# Designing a nanobody against a DUF302 domain-containing protein

The target is a bacterial DUF302 domain-containing protein: MSYFIRLSTNFKFDDAIDRMTKALQTEGFGILTDIDVKATLKEKLDVDFKKYRILGACNPSFAYKAFQVEDQIGIMMPCNVTVIEQDNGHVDISIMDPTAAFNVIENEELQPFAVELKNRLERCLTYLEEE

The starting nanobody, numbered sequentially along its chain, is: QVQLQESGGGLVQPGGSLRLSCSASGSDKPFNIMGWYRQALGKQRELVANISKSGRAYYIDSVKGRFTISRDNAKNMVYLQMNSLKPEDTAVYFCNAIPGLVSSGDDDNDYWGQGTQVTVSS

Folding the sequences together gives this model.
Amino acid sequence: MSYFIRLSTNFKFDDAIDRMTKALQTEGFGILTDIDVKATLKEKLDVDFKKYRILGACNPSFAYKAFQVEDQIGIMMPCNVTVIEQDNGHVDISIMDPTAAFNVIENEELQPFAVELKNRLERCLTYLEEE
Amino acid sequence: QVQLQESGGGLVQPGGSLRLSCSASGSDKPFNIMGWYRQALGKQRELVANISKSGRAYYIDSVKGRFTISRDNAKNMVYLQMNSLKPEDTAVYFCNAIPGLVSSGDDDNDYWGQGTQVTVSS
Repeated sequence: MSYFIRLSTNFKFDDAIDRMTKALQTEGFGILTDIDVKATLKEKLDVDFKKYRILGACNPSFAYKAFQVEDQIGIMMPCNVTVIEQDNGHVDISIMDPTAAFNVIENEELQPFAVELKNRLERCLTYLEEE
Repeated sequence: QVQLQESGGGLVQPGGSLRLSCSASGSDKPFNIMGWYRQALGKQRELVANISKSGRAYYIDSVKGRFTISRDNAKNMVYLQMNSLKPEDTAVYFCNAIPGLVSSGDDDNDYWGQGTQVTVSS
């Protein structure tokens, strides 16, 4: 089962984050969480890790509707986006696949929301592919 | 099946020029990133240049100003114009293509050609 959709880019790491943040905003997502994995691992374990960012993207209108049909959906939200600088120099931007994630819940009322969230997140990646 | 085929390699004197071409088949859409890597004898494969679908190019410092990457999205072709060649540019050059959006479960998202030898020698 596929759980992410990825775009490999030749953007610089910080540029990729800025571009994806702007693309998310155009589709109605704000960033609620921002985890710098490299910095966190250096601080907590004193290890050197690759540049790795986790962004929690939220569309409030979709979140509200999802809460109305599934109380525990917050376990699966916000939608995480990862930005990773790989060893080959590419910067990968990946979204969670909401249709795969929500399928575990077995609530048919969530499927239209999962599909629309996926479409919006995929469009963000498509915008960046065209840049 | 995606297939990449390089051409244009050969033997050239220092200061000379070569133009590499790569034809990609088996995809209905342009690849997101196309590029060239090279591997000299006994060394690891290294990026030389890549270019996005929109034409945004990146070059490693050692080739800037001497090499020009370009692509033709309609023909699924990528090109590397190599000018002012130096013996240090001697390597097998590989075409690389990265598709657009990919799902999890694919361990290898890159497509590679078989390589073409470039030799810069007196």

All structures here are computed, so read every effect on binding as a prediction, not a measurement.

## CDR2 and the target loops

Trial 1. Does changing R to K at position 56 and I to L at position 98 cost any binding? Binder R56 hydrogen-bonds to target N10 and the E131 backbone and rests against F11; binder I98 touches target H90.

Prediction: Yes, much binding is lost, and the starting design remains the parent sequence. No reliable binding arrangement emerges. Both replacements are conservative, so exact shape may matter at one or both sites.

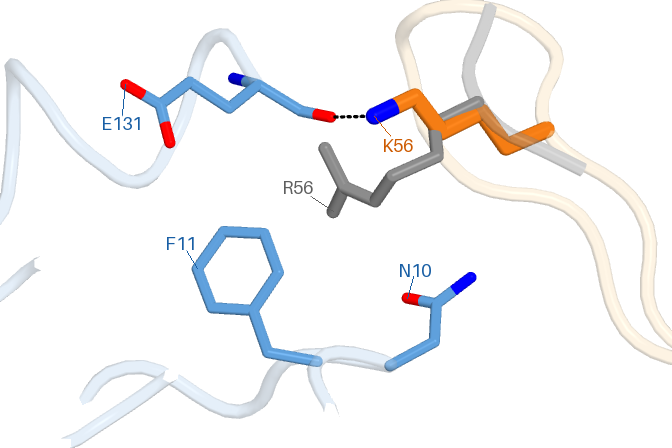
R to K at position 56, with the old side chain gray, the new one orange, and target N10, F11 and E131 blue. Each close-up shows one of several predicted models, with close polar atoms joined by dashes; the text goes by what most predictions agree on, which may be fewer bonds.

Trial 2. Is binding preserved, improved or reduced by Y to N at position 58? Binder Y58 only grazes target N10 and K12.

Prediction: Improved, and this becomes the parent sequence. Binder N58 hydrogen-bonds to the target's N10 backbone, although binder N32 loses contact with target E129. The short amide probably suits this loop better than a loosely placed ring.

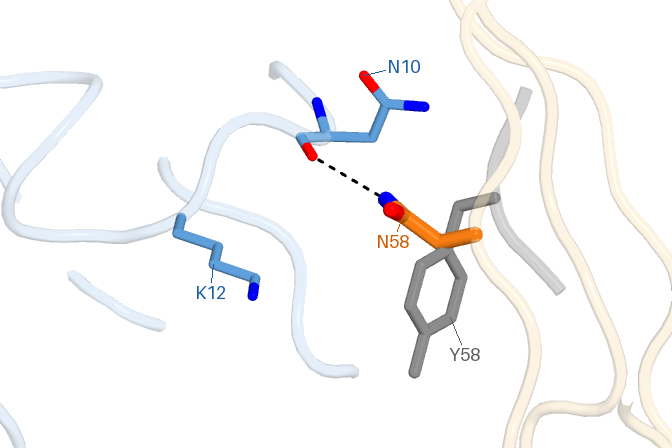
Y to N at position 58, beside target N10 and K12.

## The CDRs along the target's first strand and chain end

Trial 3. With N to L at position 32 and S to Y at position 103, is the binder less sticky? Binder N32 hydrogen-bonds to the target's S8 backbone; binder S103 brushes target S2, F4 and I5.

Prediction: Yes, far less sticky, with no dependable complex. Leucine cannot make asparagine's side-chain hydrogen bond, a plausible cause, though the replacements are not tested separately.

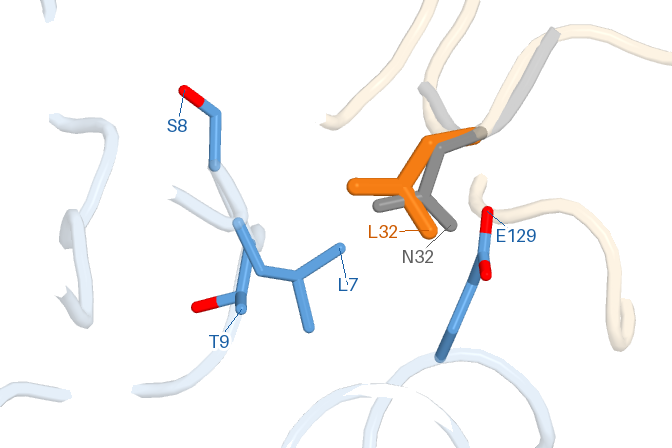
N to L at position 32, overlaid on the parent's pose near target L7, S8, T9 and E129.

Trial 4. Does S to D at position 54 make the association less stable? Binder S54 hydrogen-bonds to the backbone of target E131.

Prediction: Yes, less stable. Binder D54 touches E131 but lacks the hydrogen bond. A small, neutral donor probably suits the target's acidic end better than another negative charge.

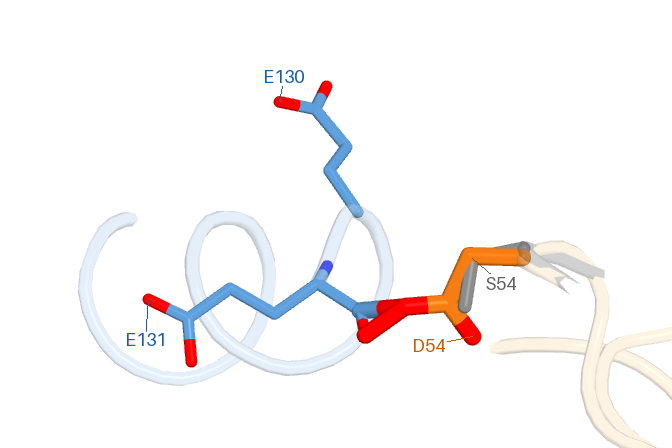
S to D at position 54, beside target E130 and E131.

Trial 5. Is S to A at position 52, with V to G at position 102, deleterious to binding? Binder S52 skims target N10, and binder V102 shares a backbone hydrogen bond with target R6.

Prediction: Yes, severely, and the binder cannot be placed reliably. Glycine's flexibility may loosen the backbone pairing, though losing the serine hydroxyl could also contribute.

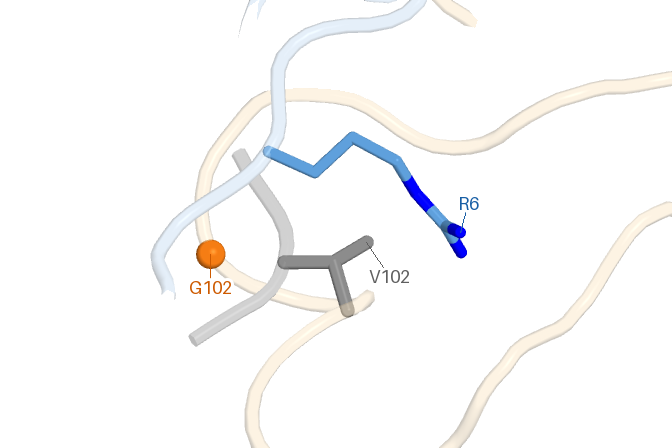
V to G at position 102, beside target R6.

Trial 6. Does I to H at position 33 hold the target more firmly than the parent sequence does? Binder I33, in CDR1, lies against target T9 and N10.

Prediction: No, far less firmly. No convincing bound structure appears. A flat, polar ring may fit poorly where a branched hydrocarbon sits.

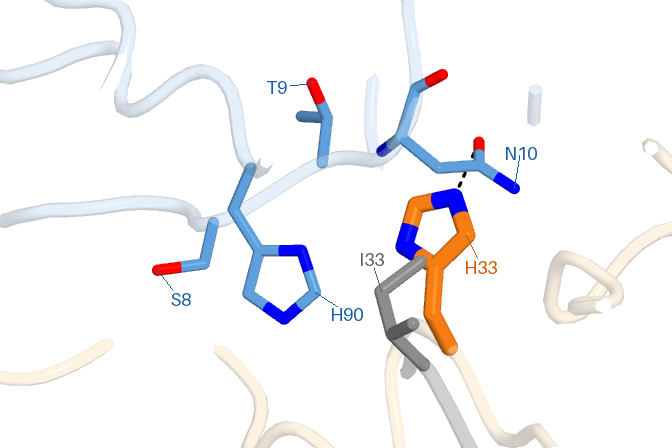
I to H at position 33, near target S8, T9, N10 and H90.

Trial 7. Is there a cost to combining R to S at position 56, N to S at position 58 and V to R at position 102? Binder R56 engages target N10, F11 and E131, while binder N58 and V102 hydrogen-bond to the target backbone at N10 and R6, respectively.

Prediction: Yes, a large loss of binding, leaving the binder's placement uncertain. The serines may be too short to hold the target loop, or the new arginine may repel target R6.

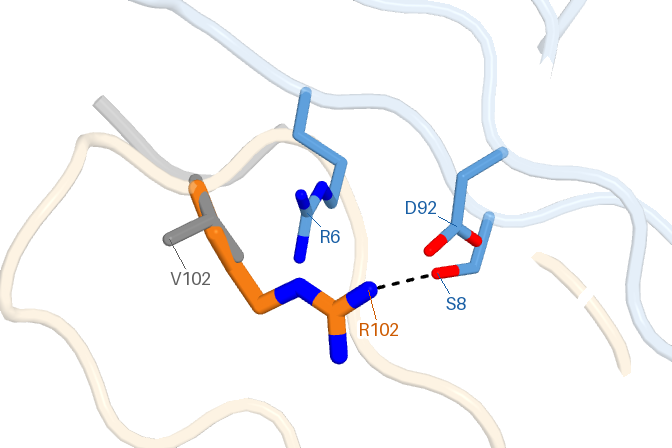
V to R at position 102, near target R6, S8 and D92.

Trial 8. Is binding preserved, improved or reduced after S to Y at position 54, I to D at position 98 and N to D at position 109? Binder S54 bonds to target E131, binder I98 meets target H90, and binder N109 has no consistent partner.

Prediction: Greatly reduced, with no trustworthy interface to inspect. Bulk at position 54 and charge at the nonpolar position 98 are possible causes, but neither is isolated.

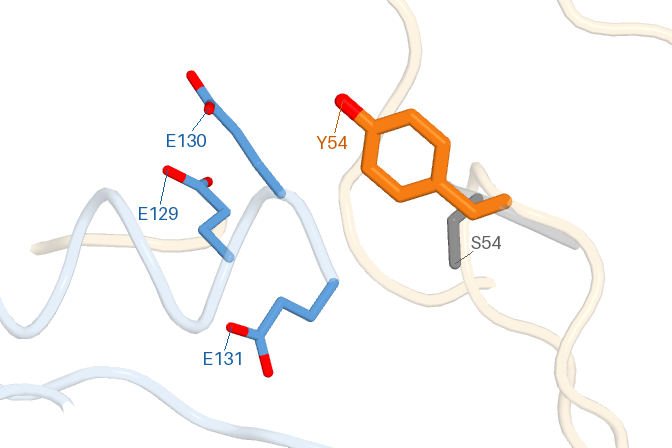
S to Y at position 54, near target E129, E130 and E131.

Trial 9. Does I to Q at position 33 make the binder less sticky? The parent's isoleucine contacts target T9 and N10.

Prediction: Yes, much less sticky, and no clear binding mode emerges. With histidine and glutamine both faring badly alone, this site probably needs nonpolar packing.

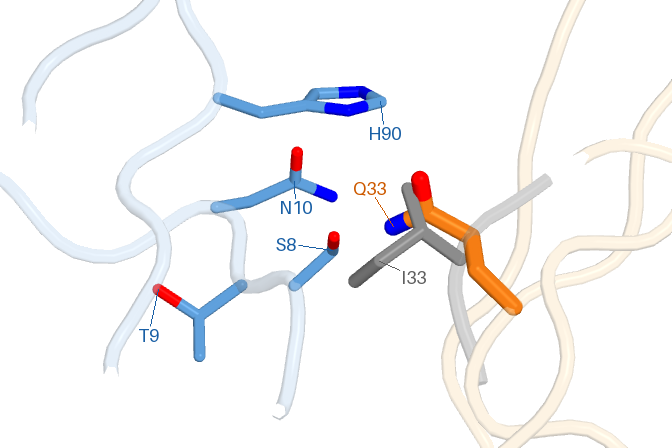
I to Q at position 33, near target S8, T9, N10 and H90.

## CDR3 and its neighbors at the target's strand and helix

Trial 10. Do L to V at position 101 and N to Y at position 109 destabilize the association? Binder L101 nestles against target I5, L7 and L125; binder N109 makes no lasting contact.

Prediction: No, it becomes more stable, and both replacements enter the parent sequence. Binder V101 keeps target L7 and L125 but leaves I5, while binder Y109 finds no steady partner. These contacts do not explain the gain.

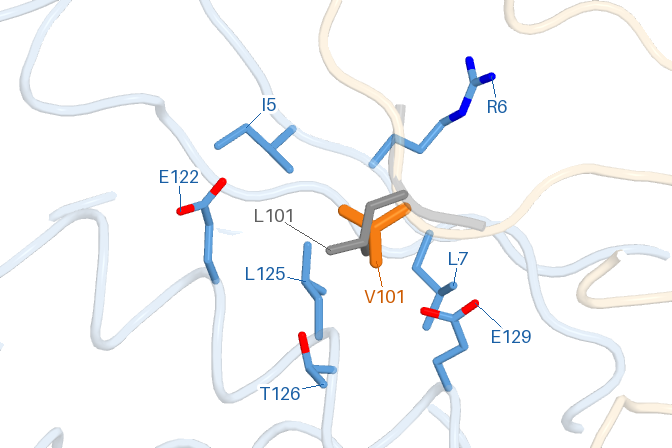
L to V at position 101, with target residues including I5, L7 and L125.

Trial 11. Are N to R at position 32, I to S at position 33 and I to H at position 98 together deleterious? Binder N32 engages target S8 and E129, binder I33 meets target T9 and N10, and binder I98 touches target H90.

Prediction: Yes, strongly, with no credible docked arrangement. Losing I33 could be enough, given the earlier polar replacements there, but the other changes may add harm.

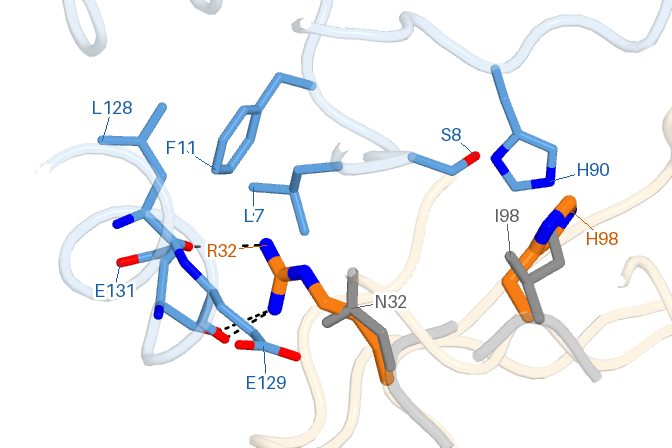
N to R at position 32 and I to H at position 98, with target residues including S8, H90 and E129.

Trial 12. Is the target held more firmly with I to V at position 98, V to Y at position 102 and S to Y at position 103? Binder I98 contacts target H90, binder V102 pairs with and leans on target R6, and binder S103 lightly meets target S2, F4 and I5.

Prediction: Yes, more firmly, and all three join the parent sequence. Binder Y102 keeps the backbone bond and lies against target F4 and R6. Binder Y103 contacts target I5 and E122, hydrogen-bonding to the latter. Binder V98 only grazes target S8 and H90, and binder V101 loses target L7. Elsewhere, binder Y37 and Y109 gain target N88 and R6, respectively.

The new rings probably help by covering more of the strand, though no replacement is isolated. Since Y103 is accommodated here, L32 looks the likelier problem in trial 3.

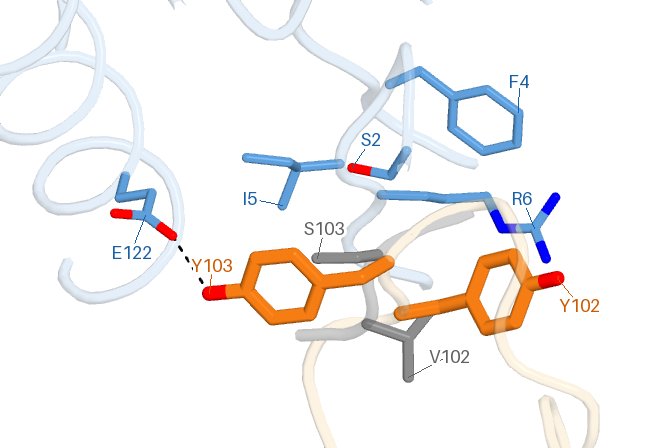
V to Y at position 102 and S to Y at position 103, near target S2, F4, I5, R6 and E122.

## Around the target's glutamates

Trial 13. Does G to F at position 100 cost any binding? Binder G100, in CDR3, scarcely reaches target E129.

Prediction: Yes, a great deal. Binder F100 presses against E129, while binder N32 loses that contact. Binder K53 loses its salt bridge to target E130, which engages binder S54 and R56 instead, and S54 releases the target's E131 backbone. The ring may crowd its neighbors into a poorer arrangement.

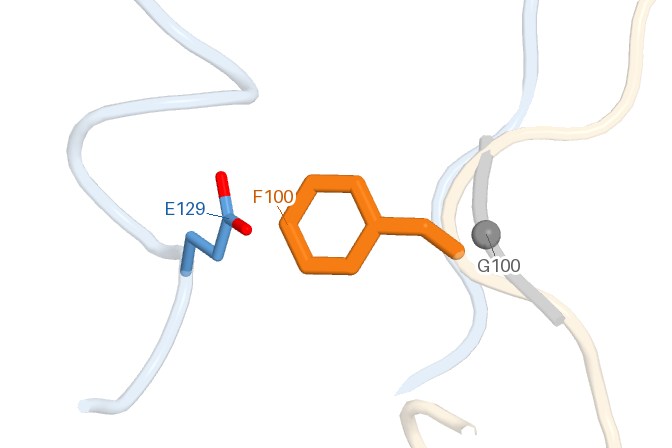
G to F at position 100, beside target E129.

Trial 14. Is binding preserved, improved or reduced by N to H at position 32? Binder N32 bonds to the target's S8 backbone and touches E129.

Prediction: Reduced. Binder H32 keeps those interactions and adds contact with target L7 and a hydrogen bond to the E129 backbone. However, binder I33, Y37 and K53 lose packing against target T9, N88 and E129, respectively. The larger side chain seems to gain locally at the wider interface's expense.

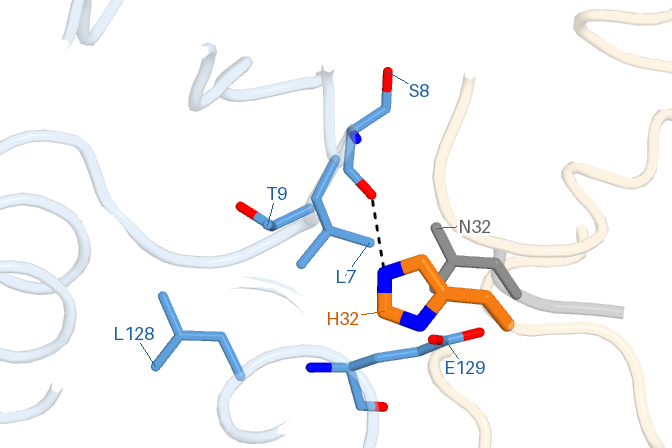
N to H at position 32, near target L7, S8, T9, L128 and E129.

Trial 15. Is the binder less sticky with K to R at position 53, Y to F at position 103 and S to A at position 104? Binder K53 forms salt bridges with target E129 and E130, and binder Y103 engages target I5 and E122. Binder S104 touches target S2 and F4 and hydrogen-bonds to the Y3 and F4 backbone.

Prediction: Yes, far less sticky. Binder R53 retains only the salt bridge to target E129, while binder F103 and A104 merely touch target I5 and F4, respectively. Binder Y37 and Y102 also lose some packing. The missing hydroxyls and salt bridge are likely causes, in unknown proportions.

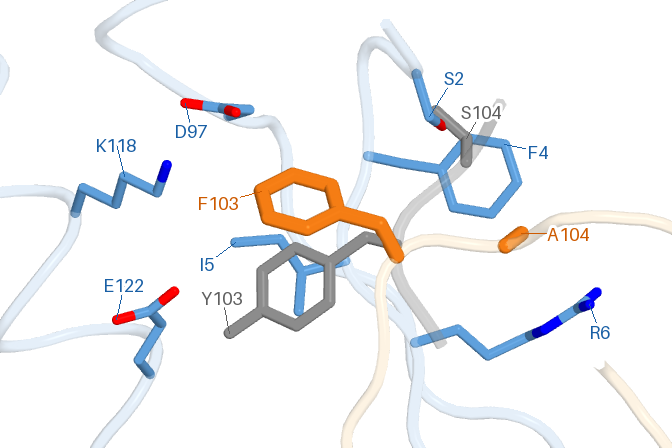
Y to F at position 103 and S to A at position 104, with target residues including S2, F4, I5 and E122.

## The whole interface

The best design comes from trial 12 and is predicted to bind far better than the start. It carries N58, V98, V101, Y102, Y103 and Y109: QVQLQESGGGLVQPGGSLRLSCSASGSDKPFNIMGWYRQALGKQRELVANISKSGRANYIDSVKGRFTISRDNAKNMVYLQMNSLKPEDTAVYFCNAVPGVYYSGDDDYDYWGQGTQVTVSS

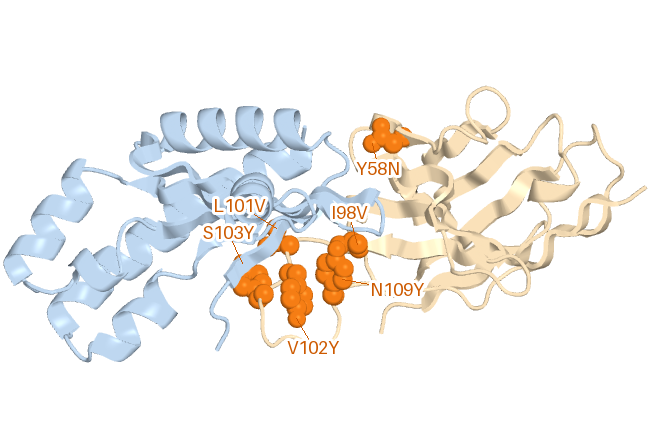
The final complex, with the target pale blue, the binder pale orange and side chains that differ from the start as orange spheres.

The predictions favor a CDR3 that pairs with the target's first strand through binder positions 102 and 104. The favored combination has aromatic rings at 102 and 103, hydroxyls at 103 and 104, and a compact nonpolar residue at 101 against target L125. Binder Y109 adds hydrogen bonds to target S8 and H90, and framework Y37 reaches target N88.

Around target N10, they favor nonpolar packing from binder I33 and hydrogen bonds from binder N50, R56 and N58. Near the target's acidic end, they favor a binder with a compact amide at 32, a positive charge at 53 and a small, neutral donor at 54.

They disfavor polar replacements at binder position 33, a negative charge at 54 and added bulk at 32 or 100, even when the larger side chain makes new contacts of its own.